# Reading an antibody interface on flagellar protein FliT

The antibody Fv studied here covers a mostly helical surface of FliT from Thermotogales, where charged side chains mingle with histidines and hydrophobic residues. All structures, and all judgments of whether a change helps, harms or leaves binding alone, are computed rather than measured.

Target sequence: MLNFKRKLSKVLDLTKELYEILNHMLDSDLTDEEHLKRFDEVLTLRGKILKELKDSKNVPRNLDNMRIEIENYERRIVERLRLMKEKMLKELETNSQTLEILKKYSKVFRVSDDRLKTKFDKEA

Starting design: VH: EVQLVESGGGLVQPGGSLRLSCAASGYSIDDDYMNWVRQAPGKGLEWVGMIEASFGLIRYNQKFKDRFTISVDKSKNTLYLQMNSLRAEDTAVYYCARDVNYASISGFGYWGQGTLVTVSS VL: DIQMTQSPSSLSASVGDRVTITCRASKTIYSWLAWYQQKPGKAPKLLIYSASNLQSGVPSRFSGSGSGTDFTLTISSLQPEDFATYYCQQRSYTPFTFGQGTKVEIK

A model of the two together, with the target as the first chain:
């Protein structure tokens, strides 16, 4: 039902939310379970929409600005995930569960970047 | 244009049940986060819960989790709030609301007019 | 639950006045705060999201600031249509709690 532009706008909104959740977690003294759950849920939603975009046949023109903005946020997210991993490693013991979650999501972001870029490059 | 119209409010006895509806137009109801917010007469606002229906994501204010259920009927483009075991303190105007962006941290940019629920003997 | 405390609970002001409303969270909510305006018998209207972002269609006389636990809504020059009740809402932790409201009345 949703057109490509609307789905891409949803990806941008979700990508911004992930970035803000990461910044919140990095500025906190402790990793909050609610923010980890929210991060996981938002990332899952984003992944499902990206799959729908990959399968779309109609790619509209004039979406380069939105694609670039998503890619810029994704680079910032990858950088923040590295900082989060380093923070958790310094705590060493009790946050191994959080580290596994961060490793998983670092991979998802890199895959999502490639899927969007390939789709736009193919249609260009 | 996005429009939200609540209905199904009315007078109900304590212990009773009521189902509220929020009819959406101008967009598909499963396209965004949808929320229920209530306001007791002369009082402030209270968040009840939210749903993202296309991916089955539901969050409740735990105060209501055992008595209230949020659902969507995609074919009618309608959000529901099923309220059971109603109490006098549930008397309020109930609003449905949509987030301004597809992000749960933003704010409610679209609201219905509200529907009044009165729980009284 | 995060408690949101607004100050003042009410105020009287004249058209043209600068009005400041504060909102304090019981725990850091960073910048995940929204401001709403509500007139009697009407649904709330979003003014500000994420502490400082002006919602589309909202006059530039409205501004928001703050982070952490202390937030401010400012109306730089009060207009006749601005007499209403204002609510803050935190969106960092469920339930997404609101402040108790600030009523702005004509002097």
């Amino acid at each position: 039902m949703l057109n490509f532009k609307r789905k891409l706008s949803k990806v941008l909104d979700l990508t911004k939310e992930l970035y803000e959740i990461l910044n919140h977690m990095l500025d906190s003294d402790l990793t909050d379970e609610e923010h980890l759950k929210r991060f996981d849920e938002v990332l899952t939603l984003r992944g499902k929409i990206l799959k729908e975009l990959k399968d779309s046949k109609n790619v509209p023109r004039n979406l380069d600005n939105m694609r670039i903005e998503i890619e810029n946020y994704e680079r910032r997210i990858v950088e923040r995930l590295r900082l989060m991993k380093e923070k958790m490693l310094k705590e060493l013991e009790t946050n191994s569960q959080t580290l596994e979650i961060l490793k998983k999501y670092s991979k998802v972001f890199r895959v999502s970047d490639d899927r969007l870029k390939t789709k736009f490059d193919k249609e260009a | 244009e996005v429009q939200l119209v609540e209905s199904g409010g009315g007078l109900v006895q304590p212990g009773g049940s009521l189902r509220l509806s929020c009819a959406a137009s101008g967009y598909s109801i499963d396209d965004d986060y949808m929320n229920w917010v209530r306001q007791a007469p002369g009082k402030g606002l209270e968040w009840v819960g939210m749903i993202e229906a296309s991916f089955g994501l539901i969050r409740y204010n735990q105060k209501f989790k055992d008595r209230f259920t949020i659902s969507v009927d995609k074919s009618k483009n309608t959000l529901y709030l099923q309220m059971n075991s109603l109490r006098a303190e549930d008397t309020a105007v109930y609003y449905c609301a949509r987030d301004v962006n597809y992000a749960s941290i933003s704010g409610f940019g679209y609201w219905g007019q509200g529907t009044l629920v009165t729980v009284s003997s | 639950d995060i408690q949101m405390t607004q100050s003042p609970s009410s105020l009287s002001a004249s058209v043209g006045d600068r009005v400041t409303i504060t909102c304090r969270a019981s725990k850091t909510i960073y910048s995940w705060l929204a401001w709403y305006q509500q007139k009697p018998g009407k649904a709330p209207k979003l003014l500000i999201y994420s502490a400082s972002n002006l919602q589309s269609g909202v006059p530039s006389r409205f501004s928001g600031s703050g982070s952490g636990t202390d937030f401010t809504l400012t109306i730089s020059s009060l207009q006749p249509e601005d007499f209403a009740t204002y609510y803050c809402q935190q969106r960092s932790y469920t339930p997404f709690t609101f402040g108790q409201g600030t009523k702005v009345e004509i002097k």

HC and LC mark the binder's heavy and light chains; unmarked residue numbers belong to the target. Numbering runs sequentially along each chain.

## Histidine in place of HC Asn101, asparagine in place of HC Ile105, valine in place of LC Trp32

How does this variant compare with the start?

Prediction: The modelled interface deteriorates sharply, with no reliable pose. Previously, HC Ile105 rests against Glu17 and Glu20, and LC Trp32 against Glu20, Ile21, His24 and His35. Losing that packing may be responsible.

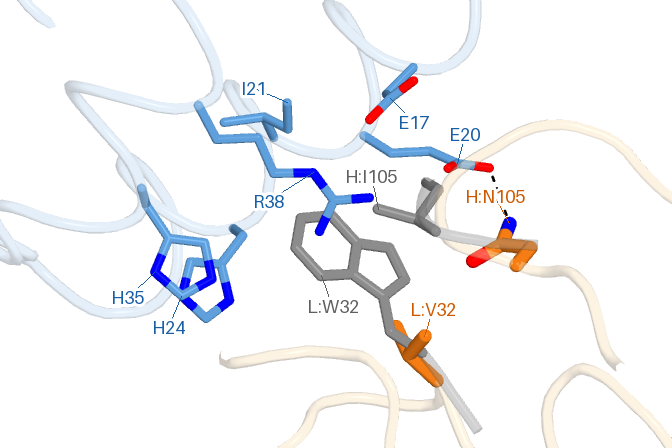
LC Val32 and HC Asn105 near Glu17, Glu20 and His24, with old side chains gray, new ones orange and target residues blue. Throughout, dashed lines are the polar contacts of just the one model drawn; the text goes by what most predictions agree on, which may be fewer bonds.

## Aspartate in place of HC Ser28, isoleucine in place of HC Leu57

What do added charge and altered branching do?

Prediction: Predicted binding is improved, and both changes are kept. HC Asp28 makes no lasting contact, while HC position 57 trades Glu41 packing for a graze of Leu45. The gain may be indirect, since HC Asp31 and LC Tyr30 add hydrogen bonds.

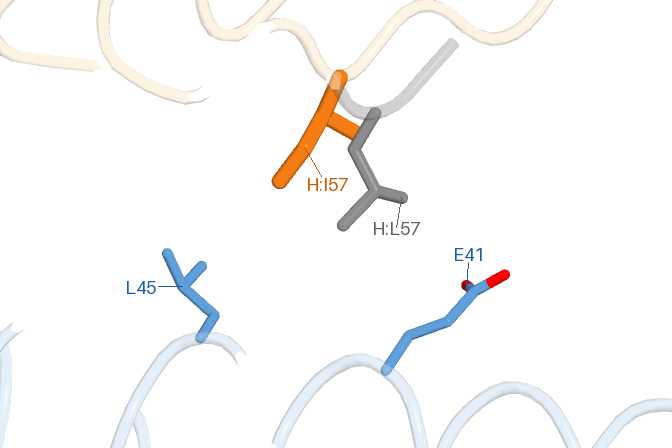
HC Ile57 near Glu41 and Leu45.

## Glycine in place of HC Asp31, leucine in place of HC Phe55, lysine in place of LC Tyr30

How does this compare with the best design so far?

Prediction: The modelled interaction gets much weaker. HC position 31 loses salt bridges to Arg6 and Lys10, HC position 55 leaves Ile49, and LC position 30 retains only His24. No single loss can be blamed.

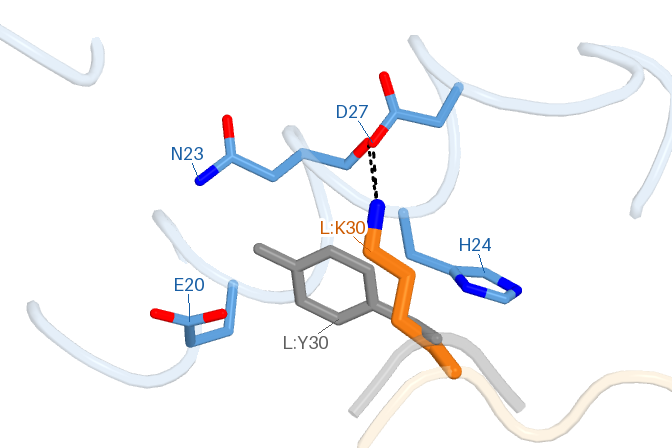
LC Lys30 near Glu20, His24 and Asp27.

## Arginine in place of HC Tyr102, asparagine in place of LC Tyr30

What follows from exchanging these tyrosines?

Prediction: Predicted binding is greatly reduced. HC Tyr102 lies against Lys10, Asp13, Leu14 and Leu45; arginine keeps only Lys10, perhaps suiting this partly hydrophobic patch poorly. LC Asn30 hydrogen-bonds to His24 but lacks tyrosine's other contacts.

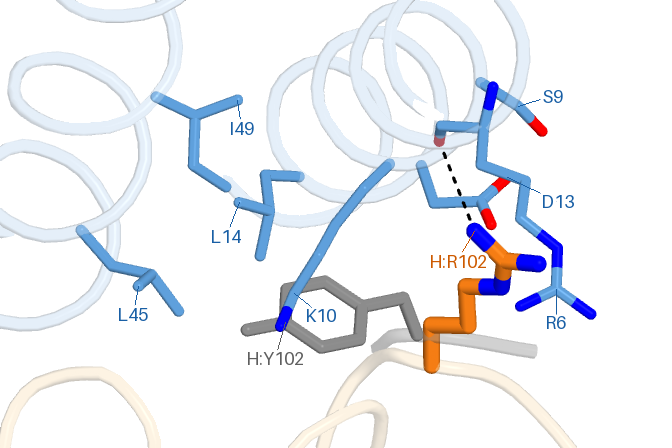
HC Arg102 near Lys10, Asp13 and Leu14.

## Aspartate in place of both LC Tyr30 and LC Trp32

How do two acids fare here?

Prediction: The modelled interface deteriorates badly, and no dependable pose emerges. The rings previously cover Glu20, His24 and their neighbours; aspartates offer less surface and may repel Glu20 and Asp27.

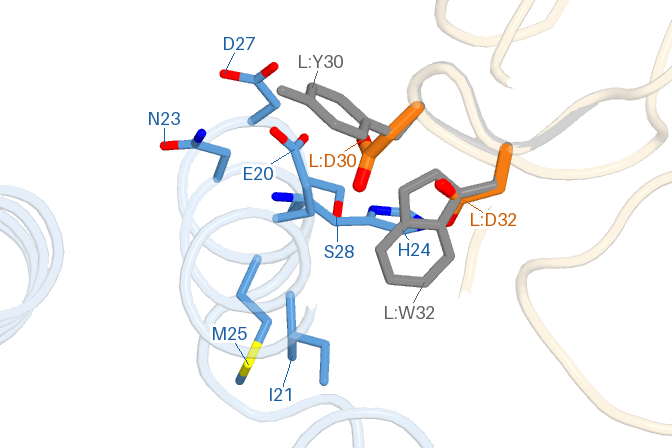
LC Asp30 and LC Asp32, overlaid on the earlier pose, near Glu20, His24 and Asp27.

## Serine in place of HC Ala103, valine in place of LC Thr94

What if one hydroxyl is added and another removed?

Prediction: Predicted binding is essentially unchanged, so neither change is kept. HC position 103 switches from packing to hydrogen bonding with Glu17, while LC Val94 retains only the backbone hydrogen bond with Glu34. These effects may cancel.

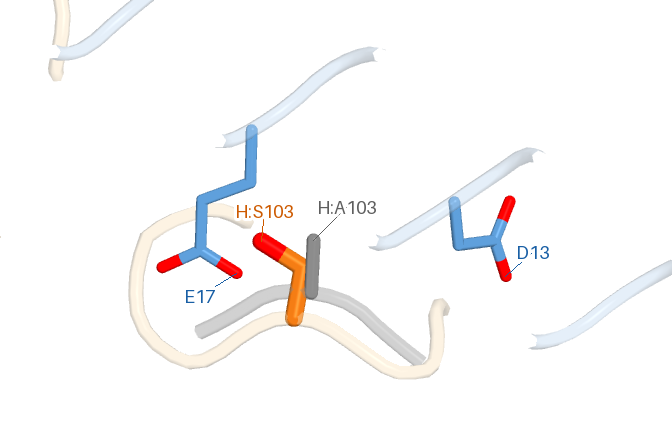
HC Ser103 near Asp13 and Glu17.

## Aspartate in place of HC Tyr102, tyrosine in place of LC Phe96

What does greater polarity bring?

Prediction: The modelled interaction is far weaker, without a trustworthy pose. Aspartate probably sacrifices the packing of HC Tyr102 and repels Asp13. LC Phe96 only grazes Arg38 beforehand, though its replacement could contribute.

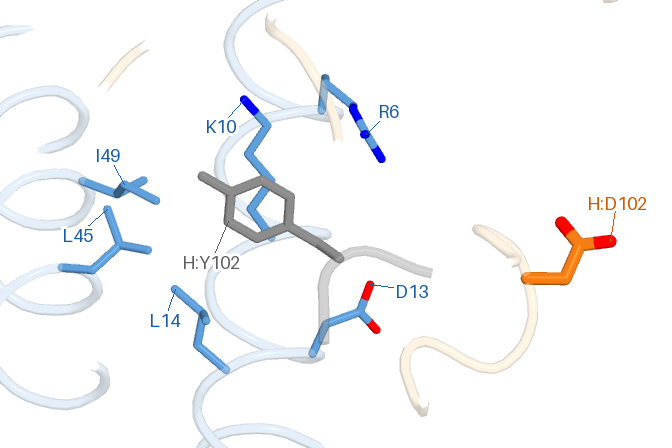
HC Asp102, overlaid on the earlier pose, near Lys10, Asp13 and Leu14.

## Methionine in place of HC Tyr102, arginine in place of HC Ala103

How do two flexible neighbours perform?

Prediction: Predicted binding drops steeply. Methionine still reaches Lys10, Leu14 and Leu45, but the packing and backbone hydrogen bond with Asp13 disappear. Arginine touches Asp13 as well as Glu17, forming no salt bridge, and may be too bulky.

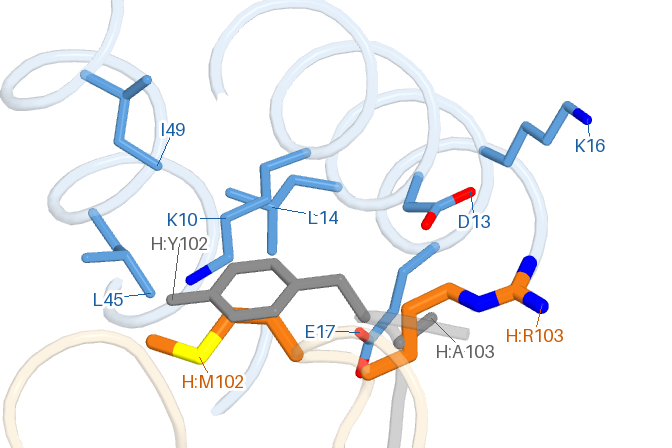
HC Met102 and HC Arg103 near Lys10, Asp13 and Glu17.

## Tyrosine in place of both HC Ile57 and HC Ile105

What happens when rings replace branched side chains?

Prediction: The modelled interface deteriorates greatly. HC Tyr57 gains Glu41, but HC Tyr105 loses Glu20 while keeping Glu17. The binder shifts, suggesting that at least one ring fits poorly.

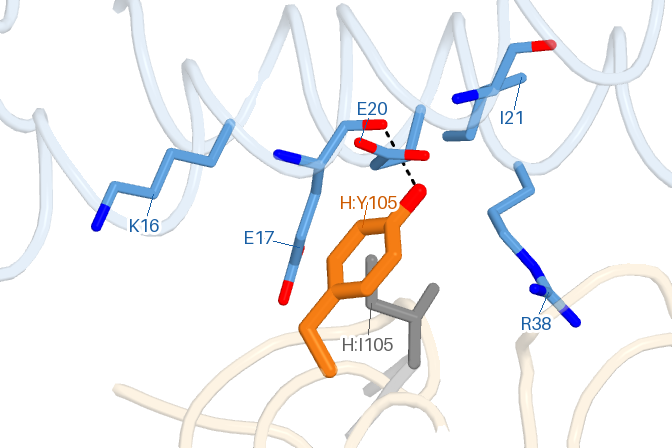
HC Tyr105 near Glu17, Glu20 and Ile21.

## Valine in place of HC Phe55, lysine in place of HC Asn101, serine in place of HC Ala103

Where does this trio leave the design?

Prediction: The modelled interaction holds roughly steady, and the variant is set aside. HC Val55 keeps Leu45 and Lys48 but loses Ile49. HC Lys101 meets Asp13 more fully than asparagine does, and HC Ser103 hydrogen-bonds to Glu17.

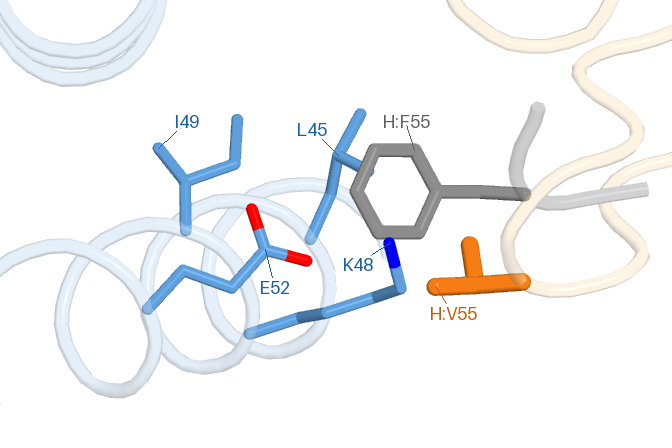
HC Val55 near Leu45, Lys48 and Ile49.

## Asparagine in place of HC Ile105, lysine in place of LC Tyr30

How do an amide and a positive charge fare?

Prediction: Predicted binding is strongly reduced. HC Asn105 hydrogen-bonds to Glu20 and LC Lys30 forms a salt bridge with Asp27, but both positions lose their packing. Polar links, which compete with water, apparently fail to compensate.

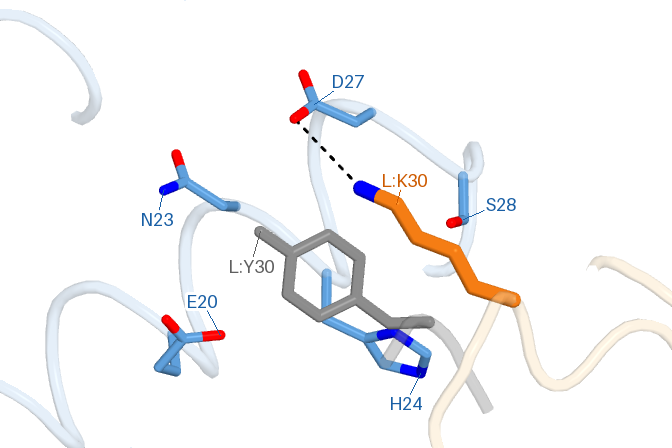
LC Lys30 near His24 and Asp27.

## Valine in place of HC Ile57, phenylalanine in place of HC Ala103

What if one side chain shrinks and another grows?

Prediction: The modelled interaction becomes far weaker. HC Val57 merely brushes Glu41, while HC Phe103 spreads beyond Glu17 to Asp13 and Lys16. The binder moves, possibly displaced by the ring.

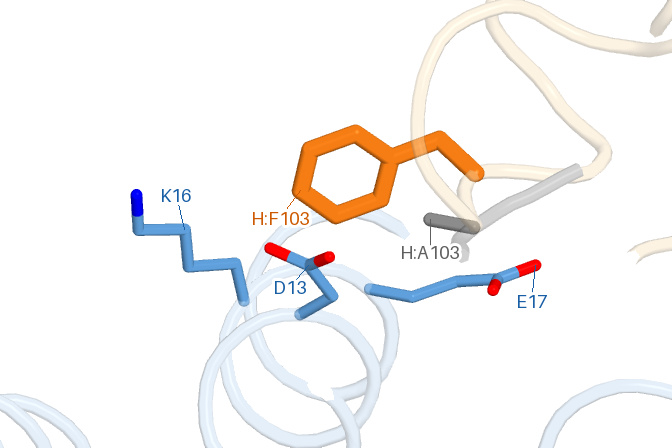
HC Phe103 near Asp13, Lys16 and Glu17.

## Valine in place of HC Phe55, serine in place of HC Ala103

What does this pair do without HC Lys101?

Prediction: The modelled interface improves, making this the best design so far. Valine again gives up Ile49, serine rests against Glu17, and HC Arg59 gains a salt bridge to Glu34. Comparison with the earlier trio suggests that HC Lys101 offsets the pair's benefit.

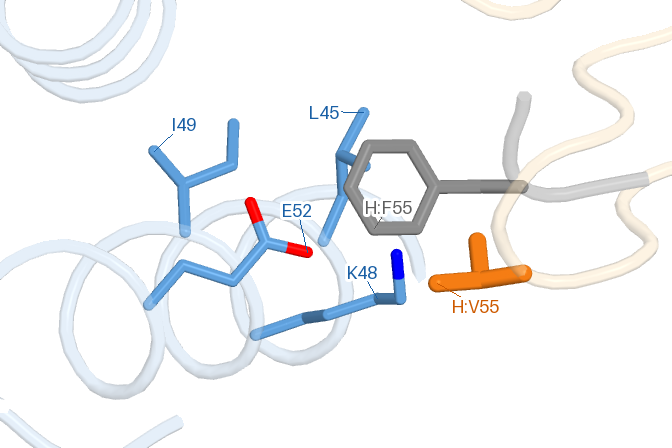
HC Val55 beside Leu45, Lys48 and Ile49.

## Tyrosine in place of HC Asp32, serine in place of HC Asn101, leucine in place of LC Arg91

What comes of removing two charges and an amide?

Prediction: The modelled interaction gets stronger, and all three changes carry forward. Their contacts do not explain why: as before, HC position 32 has no stable partner, HC position 101 skims Asp13, and LC position 91 makes a backbone hydrogen bond with Arg38.

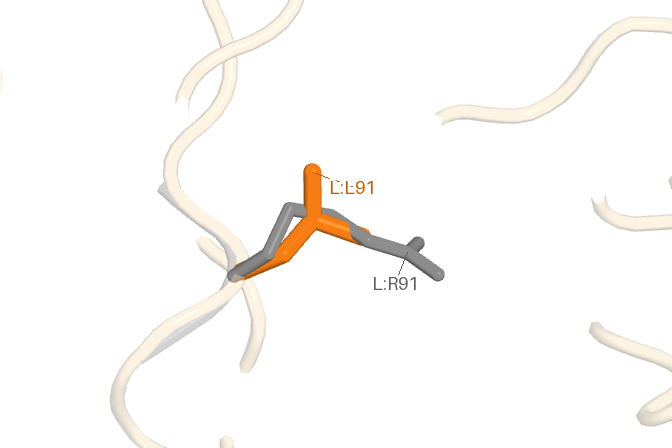
Leucine in place of LC Arg91, with no target residue near enough to draw.

## Leucine in place of HC Ile57, asparagine in place of HC Asp99, serine in place of LC Tyr30

How does the updated design respond?

Prediction: Predicted binding stays about level, so these changes are not adopted. HC position 57 still contacts Glu41, and HC position 99 remains unengaged. LC Ser30 trades tyrosine's contacts for a hydrogen bond to His24, suggesting that this ring is dispensable here.

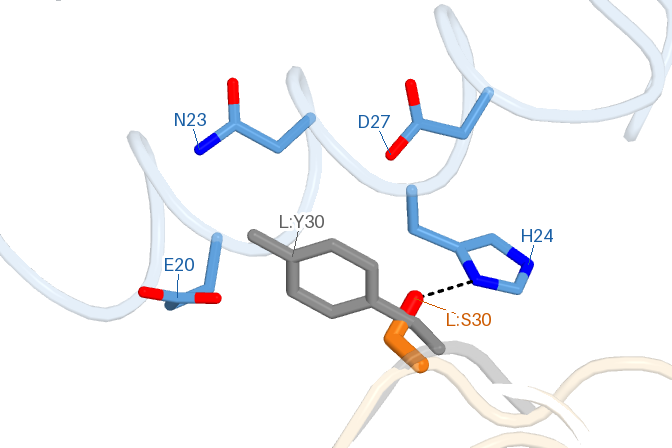
LC Ser30 near Glu20, Asn23 and His24.

## Histidine in place of HC Asp31, isoleucine in place of LC Ser92

What do these larger side chains do?

Prediction: The modelled interface deteriorates severely, leaving the pose uncertain. Beforehand, HC Asp31 contacts Leu2 and Lys10, and LC Ser92 hydrogen-bonds to His24, His35 and Arg38. Isoleucine lacks serine's hydroxyl and may crowd the site, but either change could be responsible.

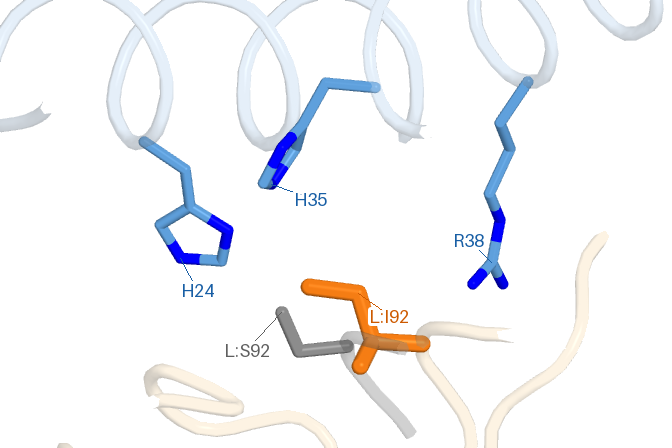
LC Ile92 near His24, His35 and Arg38.

## What FliT wants from a binder

The best design overall carries Asp28, Tyr32, Val55, Ile57, Ser101 and Ser103 in HC, plus LC Leu91. Its predicted binding is greatly improved over the start, and its interface is modelled with confidence.

Final design: VH: EVQLVESGGGLVQPGGSLRLSCAASGYDIDDYYMNWVRQAPGKGLEWVGMIEASVGIIRYNQKFKDRFTISVDKSKNTLYLQMNSLRAEDTAVYYCARDVSYSSISGFGYWGQGTLVTVSS VL: DIQMTQSPSSLSASVGDRVTITCRASKTIYSWLAWYQQKPGKAPKLLIYSASNLQSGVPSRFSGSGSGTDFTLTISSLQPEDFATYYCQQLSYTPFTFGQGTKVEIK

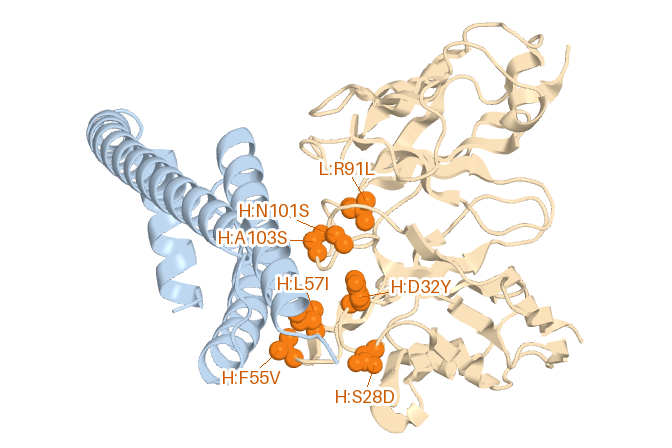
The final complex, with FliT pale blue, the binder pale orange and changed side chains as orange spheres.

The predictions favor tyrosine at HC position 102 against Lys10 and Asp13, branched hydrophobic HC Ile105 against Glu17 and Glu20, and aromatic LC Trp32 over Ile21 and His24. Around this packing, small hydroxyl-bearing HC Ser104 and LC Ser92 hydrogen-bond to Glu17 and the histidine pair respectively, while HC Arg59 forms salt bridges with Glu34 and Glu41. They also favor keeping HC Asp31, with valine at HC position 55 and a small residue at HC position 103.

Variants fare poorly in the models when they put bulk at HC position 103, replace the central packing residues or bring acids close to the target's own. Because the changes come in groups, most of these individual preferences remain inferences.